# Mutating an antibody Fv against a MucR family regulator

Our target was a MucR family transcriptional regulator from Rhodobacterales.

Target sequence: MSGTGAGDGSGRGLRPRPAVPVETSVTPDYIICLETGRKLVLLRRHLRERLNLTPEEYRRKWGLPPEYPMAAPNYARKRAQIYP

Starting Fv, numbered sequentially along each chain, its residues always marked VH or VL: VH: EVQLQESGPSLVKPSQTLSLTCSVTGDSDPSVAKSWIRKFPGNKLEYMGYILASGYTNYHPSLKSRISITRDTSKNQYYLQLNSVTTEDTATYYCARGGLDYWGQGTSVTVSS VL: DIVLTQSPATLSVTPGDSVSLSCRASQSVDDELHWYQQKSHESPRLLIKYASTRVSGIPSRFSGSGSGTDFTLSINSVETEDFGMYFCQQRQGQPRTFGGGTKLEIK

The two are predicted to dock like this:
């Protein structure tokens, strides 16, 4: 059986190593995808279109809380002001 | 343009391991997920699983005890290994990229004694 | 597993007819419902992603609608090149699953 999350074919309980530390992955203007290391404004779109991951699957994989953002905070705030 | 091509044996005996390769060319973003899908006789499609560049995999639960998807990022190749095959594994096998917007041509595999 | 039920299994039409193909999910898949066309001896081709978004290069006669559990692929004025199999797929749940398909054939 391959190792969990840390390499190819992993299925065990070991958490894979993220591209950056979780605690530094969110800034007001961008989120860094823990899987790819990419800086993104719209994480959800990246997950769906490139990685075949739902937000729930992504959060579960990385042990993230349900409130972990799927868009950069400043973008989400600006969008909420425009589209109440 | 992204192109995917499956290769491997067209005939495998029961109880043996099916091993297939997906070779990808023209891919400007190798971080995009690569999937294996198979089509059984009778036009039924099964999503077998996928792999990310990081090595993260997700497998169909019914295959989890027998399937392994791996990759070699330096060769841009992705591998399917299916252990302990039976005649029920006879199918056309496809690899696909991302949101399944690019598919290989498919390779027909028969499991027979 | 989320089961996708496609109906009808076979749809016989004359070129120029307009048709609707149904895909019903056993539980909500939100907008994670995608439509593929597969002609004989070809690989599947993505037509519609996220229930209603037409993929670049797909003719405007194809459209998708629905959300949750009930989805429809519509083809306005079927052309001879449209005959073949049509499959829906969900990517909301694990495992990802396909419907059983609808065969669109010439009457």
């Amino acid at each position: 059986m391959s190792g969990t999350g840390a390499g190819d074919g992993s299925g065990r309980g070991l958490r894979p190593r993220p591209a950056v530390p979780v605690e530094t992955s969110v800034t007001p203007d961008y989120i860094i995808c823990l899987e790819t290391g990419r800086k993104l404004v719209l994480l959800r779109r990246h997950l769906r279109e490139r990685l075949n991951l739902t937000p729930e699957e992504y959060r579960r994989k990385w042990g993230l809380p349900p409130e972990y953002p799927m868009a950069a905070p400043n973008y989400a705030r600006k969008r909420a002001q425009i589209y109440p | 343009e992204v192109q995917l091509q499956e290769s491997g044996p067209s005939l495998v005996k029961p109880s043996q391991t099916l091993s297939l390769t997906c070779s990808v060319t023209g891919d400007s973003d190798p971080s995009v997920a690569k999937s294996w899908i198979r089509k059984f006789p009778g036009n039924k499609l099964e999503y077998m699983g996928y792999i990310l560049a990081s090595g993260y995999t997700n497998y169909h639960p019914s295959l989890k005890s027998r399937i392994s998807i791996t990759r070699d990022t330096s060769k841009n190749q992705y591998y399917l290994q299916l252990n302990s095959v039976t005649t029920e594994d006879t199918a056309t096998y496809y690899c696909a990229r991302g949101g399944l917007d690019y598919w290989g041509q498919g390779t027909s595999v028969t499991v027979s004694s | 597993d989320i089961v996708l039920t496609q109906s009808p299994a076979t749809l016989s039409v004359t070129p120029g007819d307009s048709v609707s193909l149904s895909c019903r999910a056993s539980q909500s898949v939100d907008d994670e419902l995608h439509w593929y066309q597969q002609k004989s001896h070809e690989s599947p081709r993505l037509l519609i992603k996220y229930a209603s978004t037409r993929v670049s290069g797909i003719p405007s006669r194809f459209s998708g609608s629905g959300s949750g559990t009930d989805f429809t692929l519509s083809i306005n004025s079927v052309e001879t090149e449209d005959f073949g199999m049509y499959f829906c797929q969900q990517r909301q749940g694990q495992p990802r699953t396909f419907g059983g398909g609808t065969k669109l054939e010439i009457k």

All structures here were modelled, so every effect on binding is a prediction rather than a measurement.

## Trial 1

We began with VH Gly99 to Ala in CDR-H3 and VL Glu32 to Tyr in CDR-L1. The glycine grazed the target's Glu49; the glutamate formed a salt bridge with Arg48.

Predicted binding was much stronger, giving us a new template, the design to build on. The pose shifted: VH Ala99 met Glu49 through a backbone-to-backbone hydrogen bond, and VL Tyr32 lay against Arg48 and Thr54. A closer fit probably outweighed the lost salt bridge.

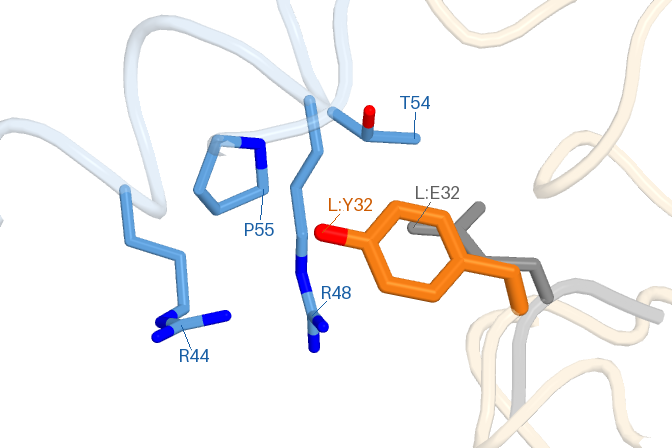
VL Glu32 to Tyr near Arg48 and Thr54, with the old side chain gray, the new orange and target residues blue. Each close-up shows one of several predicted models, with close polar atoms joined by dashes; the text goes by what most predictions agree on, which may be fewer bonds.

## Trial 2

Next came VH Val32 to Trp in CDR-H1 and VH Ala53 to Pro in CDR-H2. The valine rested against Arg50, while the alanine had no lasting contact.

The modelled interface improved, and both mutations joined the template. The tryptophan stayed against Arg50, and the proline nestled against Glu35, Thr36 and Leu51. Neighboring VH Ser54 gained a backbone hydrogen bond to Glu35, perhaps because proline steadied the loop.

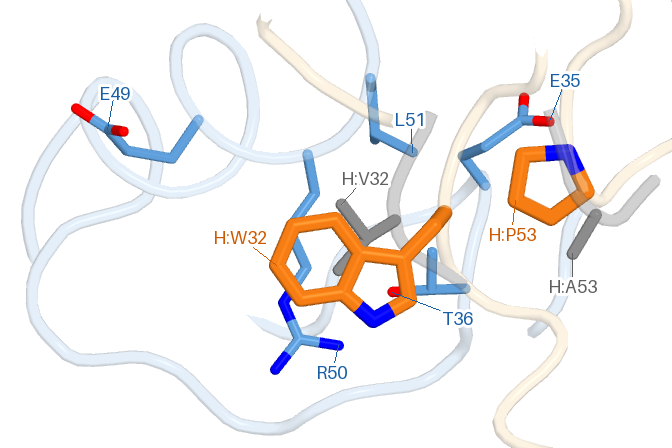
VH Ala53 to Pro and VH Val32 to Trp, with Glu35, Thr36, Arg50 and Leu51.

## Trial 3

VL Thr53 to Glu changed a CDR-L2 residue without steady contacts, and VL Gln92 to Lys a CDR-L3 residue brushing Thr54 and Glu57.

The pair was predicted to be harmless, but left the template unchanged. The glutamate approached the like-charged Glu49, and the lysine only skimmed the target. Both positions seemed peripheral.

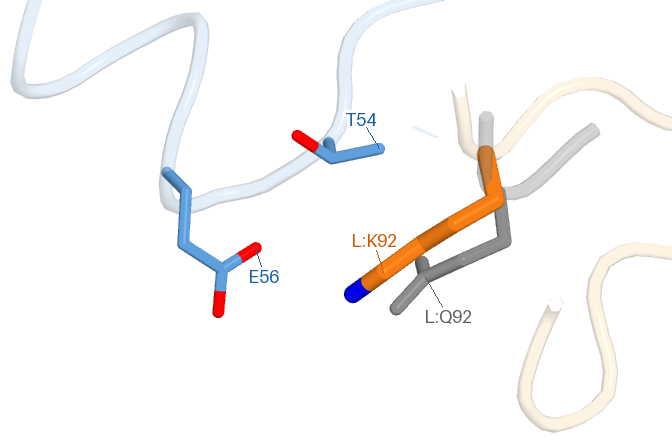
VL Gln92 to Lys near Thr54 and Glu56.

## Trial 4

Here we tried VH Ala33 to Glu and VL Asp31 to Tyr, both in CDR1 loops. The alanine touched Leu51 and hydrogen-bonded backbone to backbone with Arg50; the aspartate paired with Arg48.

The design ranked far lower. No reliable pose emerged, so we can only suspect that a long, charged side chain fitted badly beside Leu51.

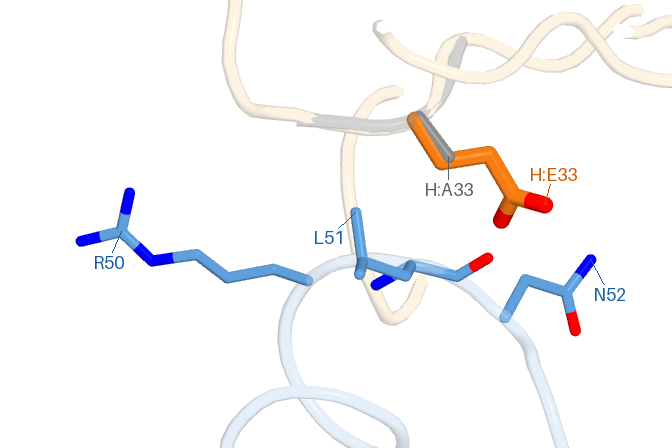
VH Ala33 to Glu, laid onto the template's pose, with Arg50, Leu51 and Asn52.

## Trial 5

This trial combined VH Tyr56 to Lys in CDR-H2 with VL Arg96 to Lys in CDR-L3. The tyrosine leaned on Lys61; the arginine hydrogen-bonded to Asn52's backbone and side chain and formed a salt bridge with Glu57.

The modelled interface deteriorated sharply. VL Lys96 held Asn52's backbone but lost Glu57, and VH Lys56 left Lys61 for Pro16. Lysine apparently could not replace arginine's forked, multiply bonding tip, and repulsion from Lys61 may have contributed.

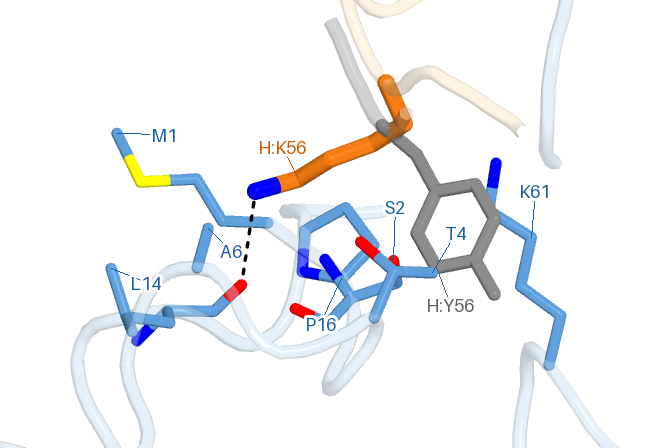
VH Tyr56 to Lys near Pro16 and Lys61.

## Trial 6

We then tested VH Ser35 to His and VH Ser54 to Asn. The first serine, in CDR-H1, hardly reached Asn52; the second touched Pro16 and hydrogen-bonded to Glu35 and Lys61.

Predicted binding was weaker. The histidine pressed against Asn52, whose backbone lost its bond to VH Tyr50, and the asparagine retained only Glu35. Added bulk may have disturbed CDR-H2's seating.

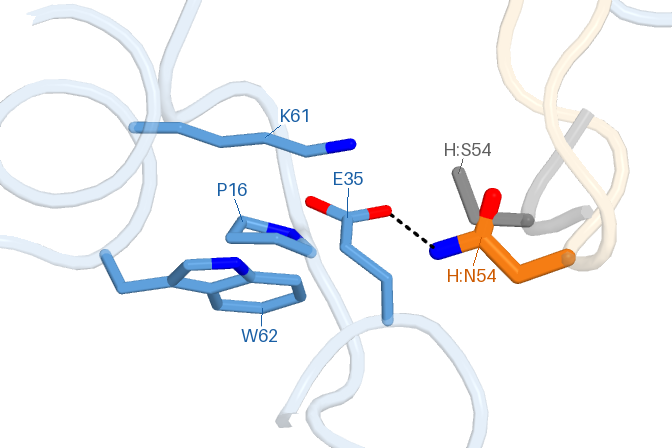
VH Ser54 to Asn near Pro16, Glu35 and Lys61.

## Trial 7

The mutations were VH Tyr50 to Phe and VH Tyr59 to Gln in CDR-H2, plus VL Tyr32 to Phe. These tyrosines respectively hydrogen-bonded to Asn52's backbone, made no steady contact, and lay against Arg48 and Thr54.

The calculation disfavored the combination. VH Phe50 traded Asn52 for Leu53, VL Phe32 kept only Thr54, and VH Gln59 stayed clear. Losing the hydroxyls may have loosened the fit, though neither was isolated.

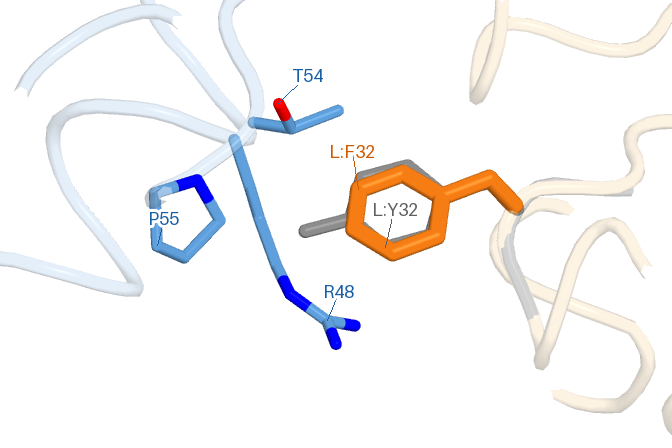
VL Tyr32 to Phe near Arg48 and Thr54.

## Trial 8

In CDR-H1 we made VH Asp29 to Gly and VH Ser35 to Asp. The aspartate had formed salt bridges with Arg38 and Arg50; the serine had just brushed Asn52.

Together they were predicted to be very harmful. The salt bridges vanished, while VH Asp35 hydrogen-bonded to Asn52. Lost attraction, a floppier loop or a poorly solvated new charge could each be responsible.

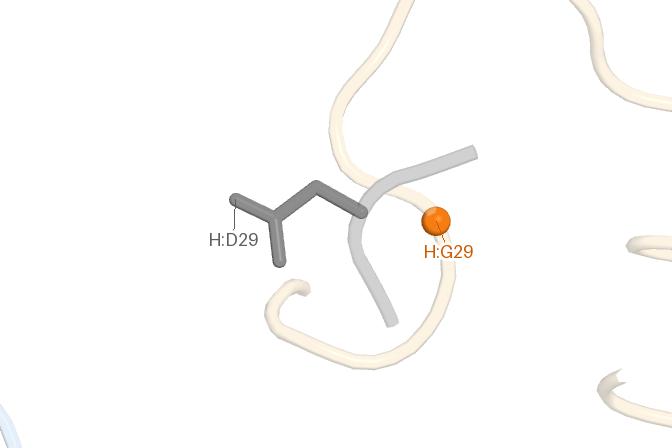
VH Asp29 to Gly, the old binder laid onto the new pose, with no target residue near enough to draw.

## Trial 9

VH Tyr50 to Phe returned, again changing the partner of Asn52's backbone, now with VH Gly55 to Tyr, a CDR-H2 position grazing Gly7.

Predicted binding was essentially unchanged, and the template stayed. The phenylalanine contacted Asn52 and Leu53 without the hydrogen bond; the new tyrosine merely brushed Asp8. So that hydroxyl looked dispensable, suggesting that trial 7's loss involved its other mutations.

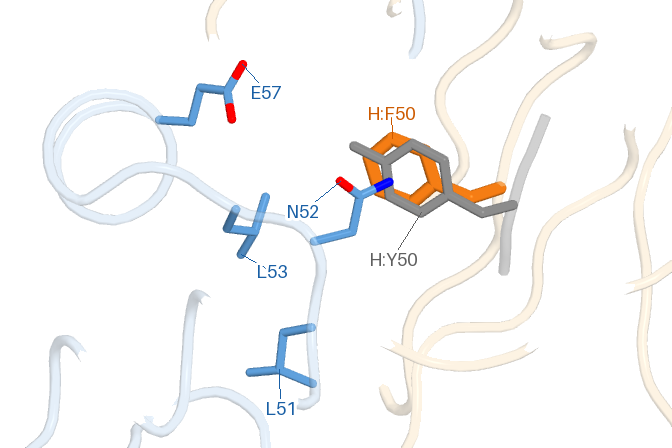
VH Tyr50 to Phe near Asn52 and Leu53.

## Trial 10

Next were VH Pro53 to Gly and VL Gln94 to Pro. The proline sat against Glu35, Thr36 and Leu51; the CDR-L3 glutamine hydrogen-bonded to Glu57.

This variant ranked lower. The glycine lost the target, VL Pro94 scarcely reached Glu57, and VH Ser54 lost bonds to Glu35 and Lys61. That fitted the idea that VH Pro53 organized its loop.

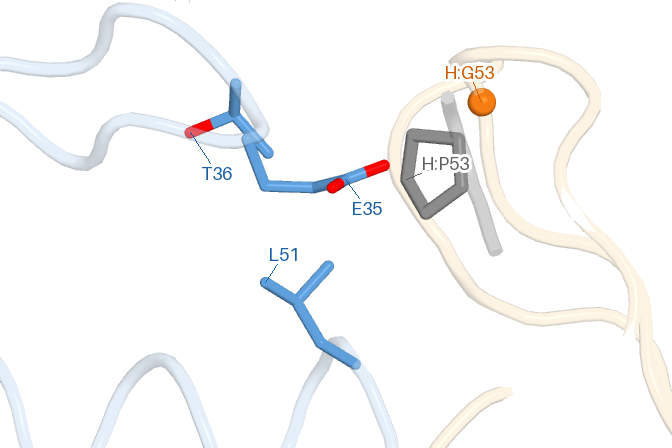
VH Pro53 to Gly near Glu35, Thr36 and Leu51.

## Trial 11

We tried VH Ala33 to Asp and VH Ala99 to Asn, changing alanines that made backbone hydrogen bonds with Arg50 and Glu49, respectively.

Predicted binding was far weaker. The aspartate preserved the old contacts, while the asparagine bonded to Glu49 without the backbone pairing. Such close approaches probably suit small side chains, and burying an acid beside Leu51 may be costly.

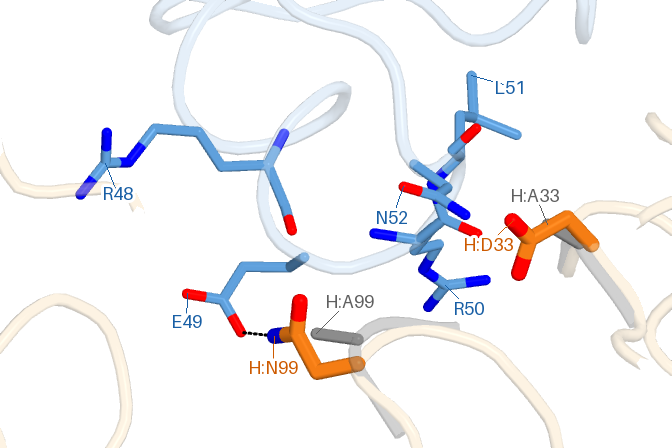
VH Ala33 to Asp and VH Ala99 to Asn, with Glu49, Arg50 and Leu51.

## Trial 12

Here VH Trp32 to Glu, VH Tyr50 to Met and VL Asp31 to Glu changed partners of Arg50, Asn52 and Arg48, respectively.

The modelled interface deteriorated. In a shifted pose, both glutamates made salt bridges with their arginines, and the methionine touched Asn52 without hydrogen bonding. Charge pairing apparently could not make up for the lost aromatic surfaces.

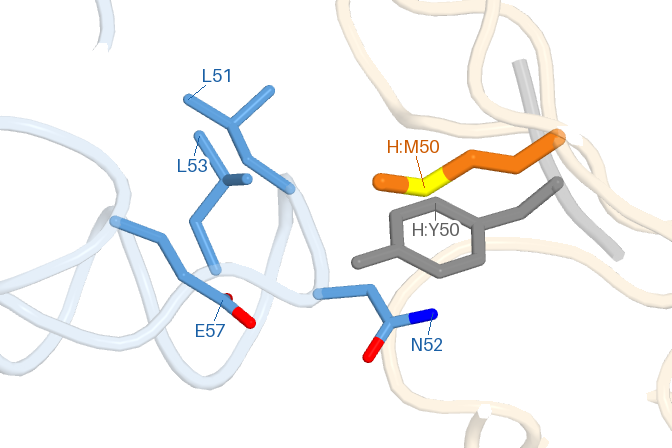
VH Tyr50 to Met near Asn52 and Leu53.

## Trial 13

We combined VH Asp29 to Leu, VH Gly98 to Asp and VL Tyr50 to Trp. The aspartate paired with Arg38 and Arg50, the CDR-H3 glycine skimmed Glu49, Arg50 and Asn52, and the CDR-L2 tyrosine held Arg48.

The design ranked about level and was not carried forward. The salt bridges disappeared, but VH Asp98 hydrogen-bonded to Asn52 and VL Trp50 to Glu49. Either gains offset losses, or those salt bridges mattered less than trial 8 suggested.

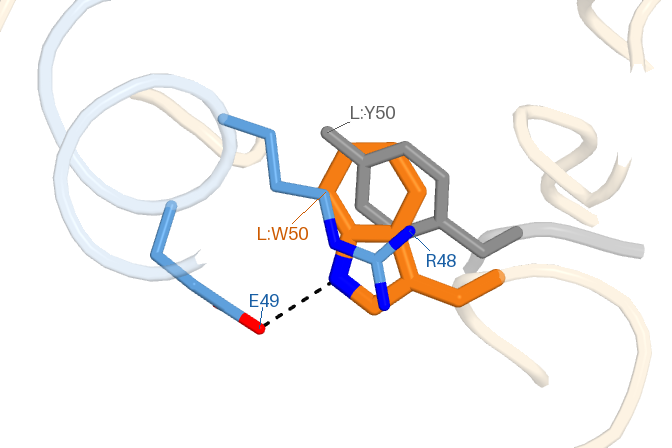
VL Tyr50 to Trp near Arg48 and Glu49.

## Trial 14

VH Ser54 to Glu and VH Tyr56 to Thr altered residues that both contacted Lys61, the serine also bonding to Glu35.

The calculation was indifferent, so the template remained. The threonine hydrogen-bonded to Lys61, and the glutamate formed a salt bridge there while approaching Glu35. Attraction and repulsion may have cancelled.

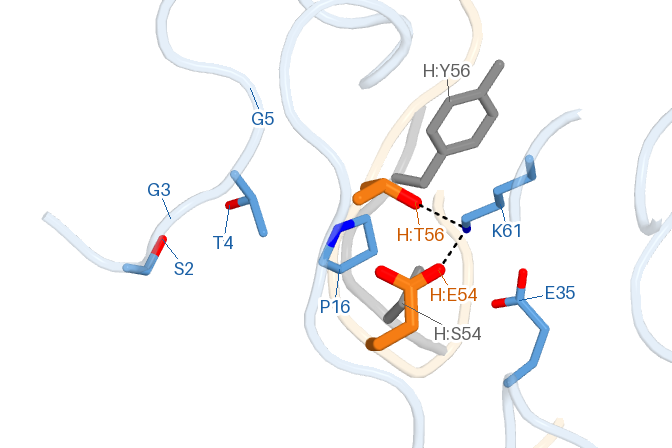
VH Tyr56 to Thr and VH Ser54 to Glu, with Pro16, Glu35 and Lys61.

## Trial 15

Then came VH Pro53 to Lys, beside Glu35, Thr36 and Leu51, and VL Tyr32 to Trp, beside Arg48 and Thr54.

These were predicted to be harmful. The lysine only grazed its patch. The tryptophan added Leu53, but VL Asp31 lost its salt bridge with Arg48. Again, removing the proline plausibly loosened CDR-H2.

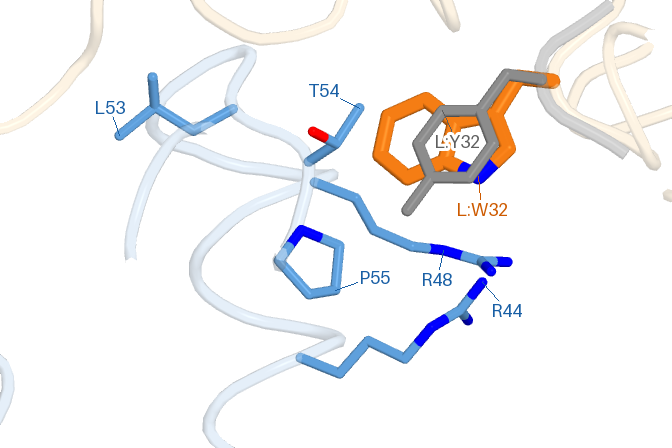
VL Tyr32 to Trp near Arg48, Leu53 and Thr54.

## Trial 16

We made VH Ser31 to Arg, VH Tyr56 to Thr and VL Tyr32 to Asp. The CDR-H1 serine touched Thr36 and hydrogen-bonded to Arg38 and Arg50. The VH tyrosine rested on Lys61, the VL tyrosine on Arg48 and Thr54.

The calculation favored this set, which became the template. VH Arg31 bonded to Thr36's backbone and lay along Arg38 despite their like charges, while VH Thr56 hydrogen-bonded to Lys61. VL Asp32 made little contact, but VL Arg91 regained Arg48's backbone. These bonds probably helped, and the tyrosine from trial 1 evidently was not essential.

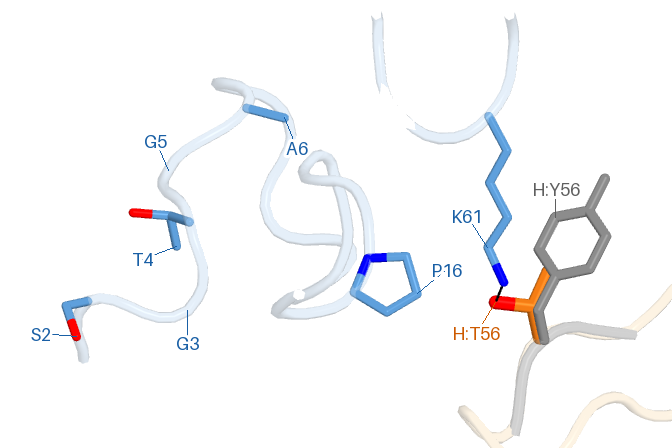
VH Tyr56 to Thr near Pro16 and Lys61.

## Trial 17

The mutations were VH Arg31 to Phe, VH Leu52 to Asn and VL Asp32 to Ala. The arginine engaged Thr36 and Arg38; the CDR-H2 leucine touched Glu35, Leu51 and Leu53; the aspartate brushed Arg48 and Thr54.

Predicted binding was weaker. The phenylalanine touched Thr36 without bonding, the asparagine gained Leu51's backbone but lost Leu53, and the alanine made no steady contact. A polar residue probably suited those leucines poorly, though the blame may be shared.

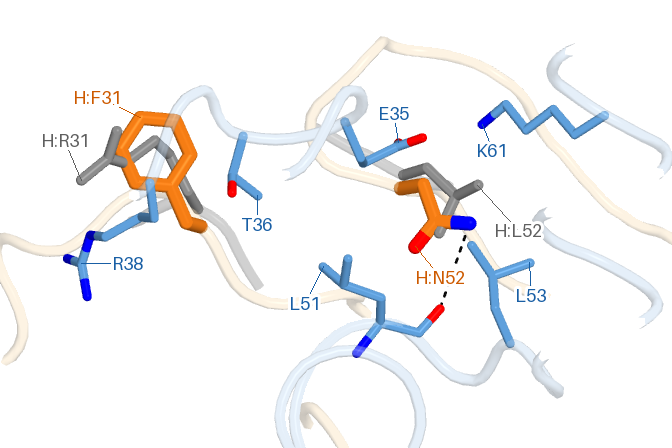
VH Leu52 to Asn and VH Arg31 to Phe, with Thr36, Arg38, Leu51 and Leu53.

## What this target wants

The best design came from trial 16, retaining VH Ala99, VH Trp32 and VH Pro53 from earlier. It ranked far higher than the start, with a confidently modelled interface.

Final sequence: VH: EVQLQESGPSLVKPSQTLSLTCSVTGDSDPRWAKSWIRKFPGNKLEYMGYILPSGTTNYHPSLKSRISITRDTSKNQYYLQLNSVTTEDTATYYCARGALDYWGQGTSVTVSS VL: DIVLTQSPATLSVTPGDSVSLSCRASQSVDDDLHWYQQKSHESPRLLIKYASTRVSGIPSRFSGSGSGTDFTLSINSVETEDFGMYFCQQRQGQPRTFGGGTKLEIK

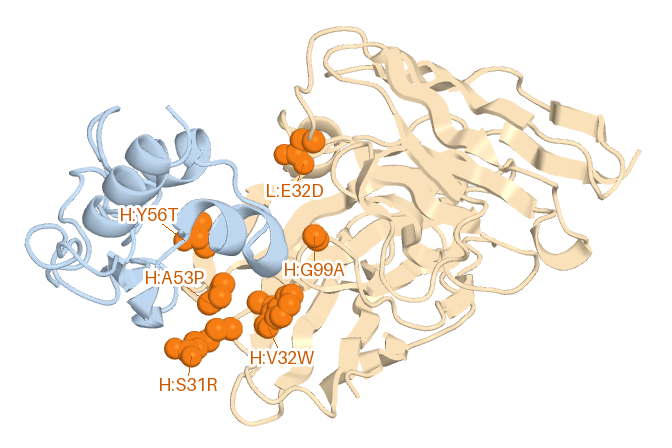
The final complex, target pale blue and binder pale orange, with side chains differing from the start as orange spheres.

Since mutations came in groups, individual preferences remain inferences. The predictions favored small residues, VH Ala33 and VH Ala99, pairing with the backbone of Arg50 and Glu49. They favored aromatics, VH Trp32 against Arg50 and VH Tyr50 against Asn52, and nonpolar VH Leu52 and VH Pro53 around Leu51.

Among polar contacts, they favored VL Arg96 spanning Asn52 and Glu57, an acid at VL position 31 facing Arg48, small hydroxyl residues at VH positions 54 and 56 near Lys61, and VH Arg31 reaching Thr36's backbone.

They disfavored designs that put acids at VH position 33, enlarged VH Ser35, or replaced VH Pro53 or VL Arg96. Adding a salt bridge was no guarantee of stronger predicted binding.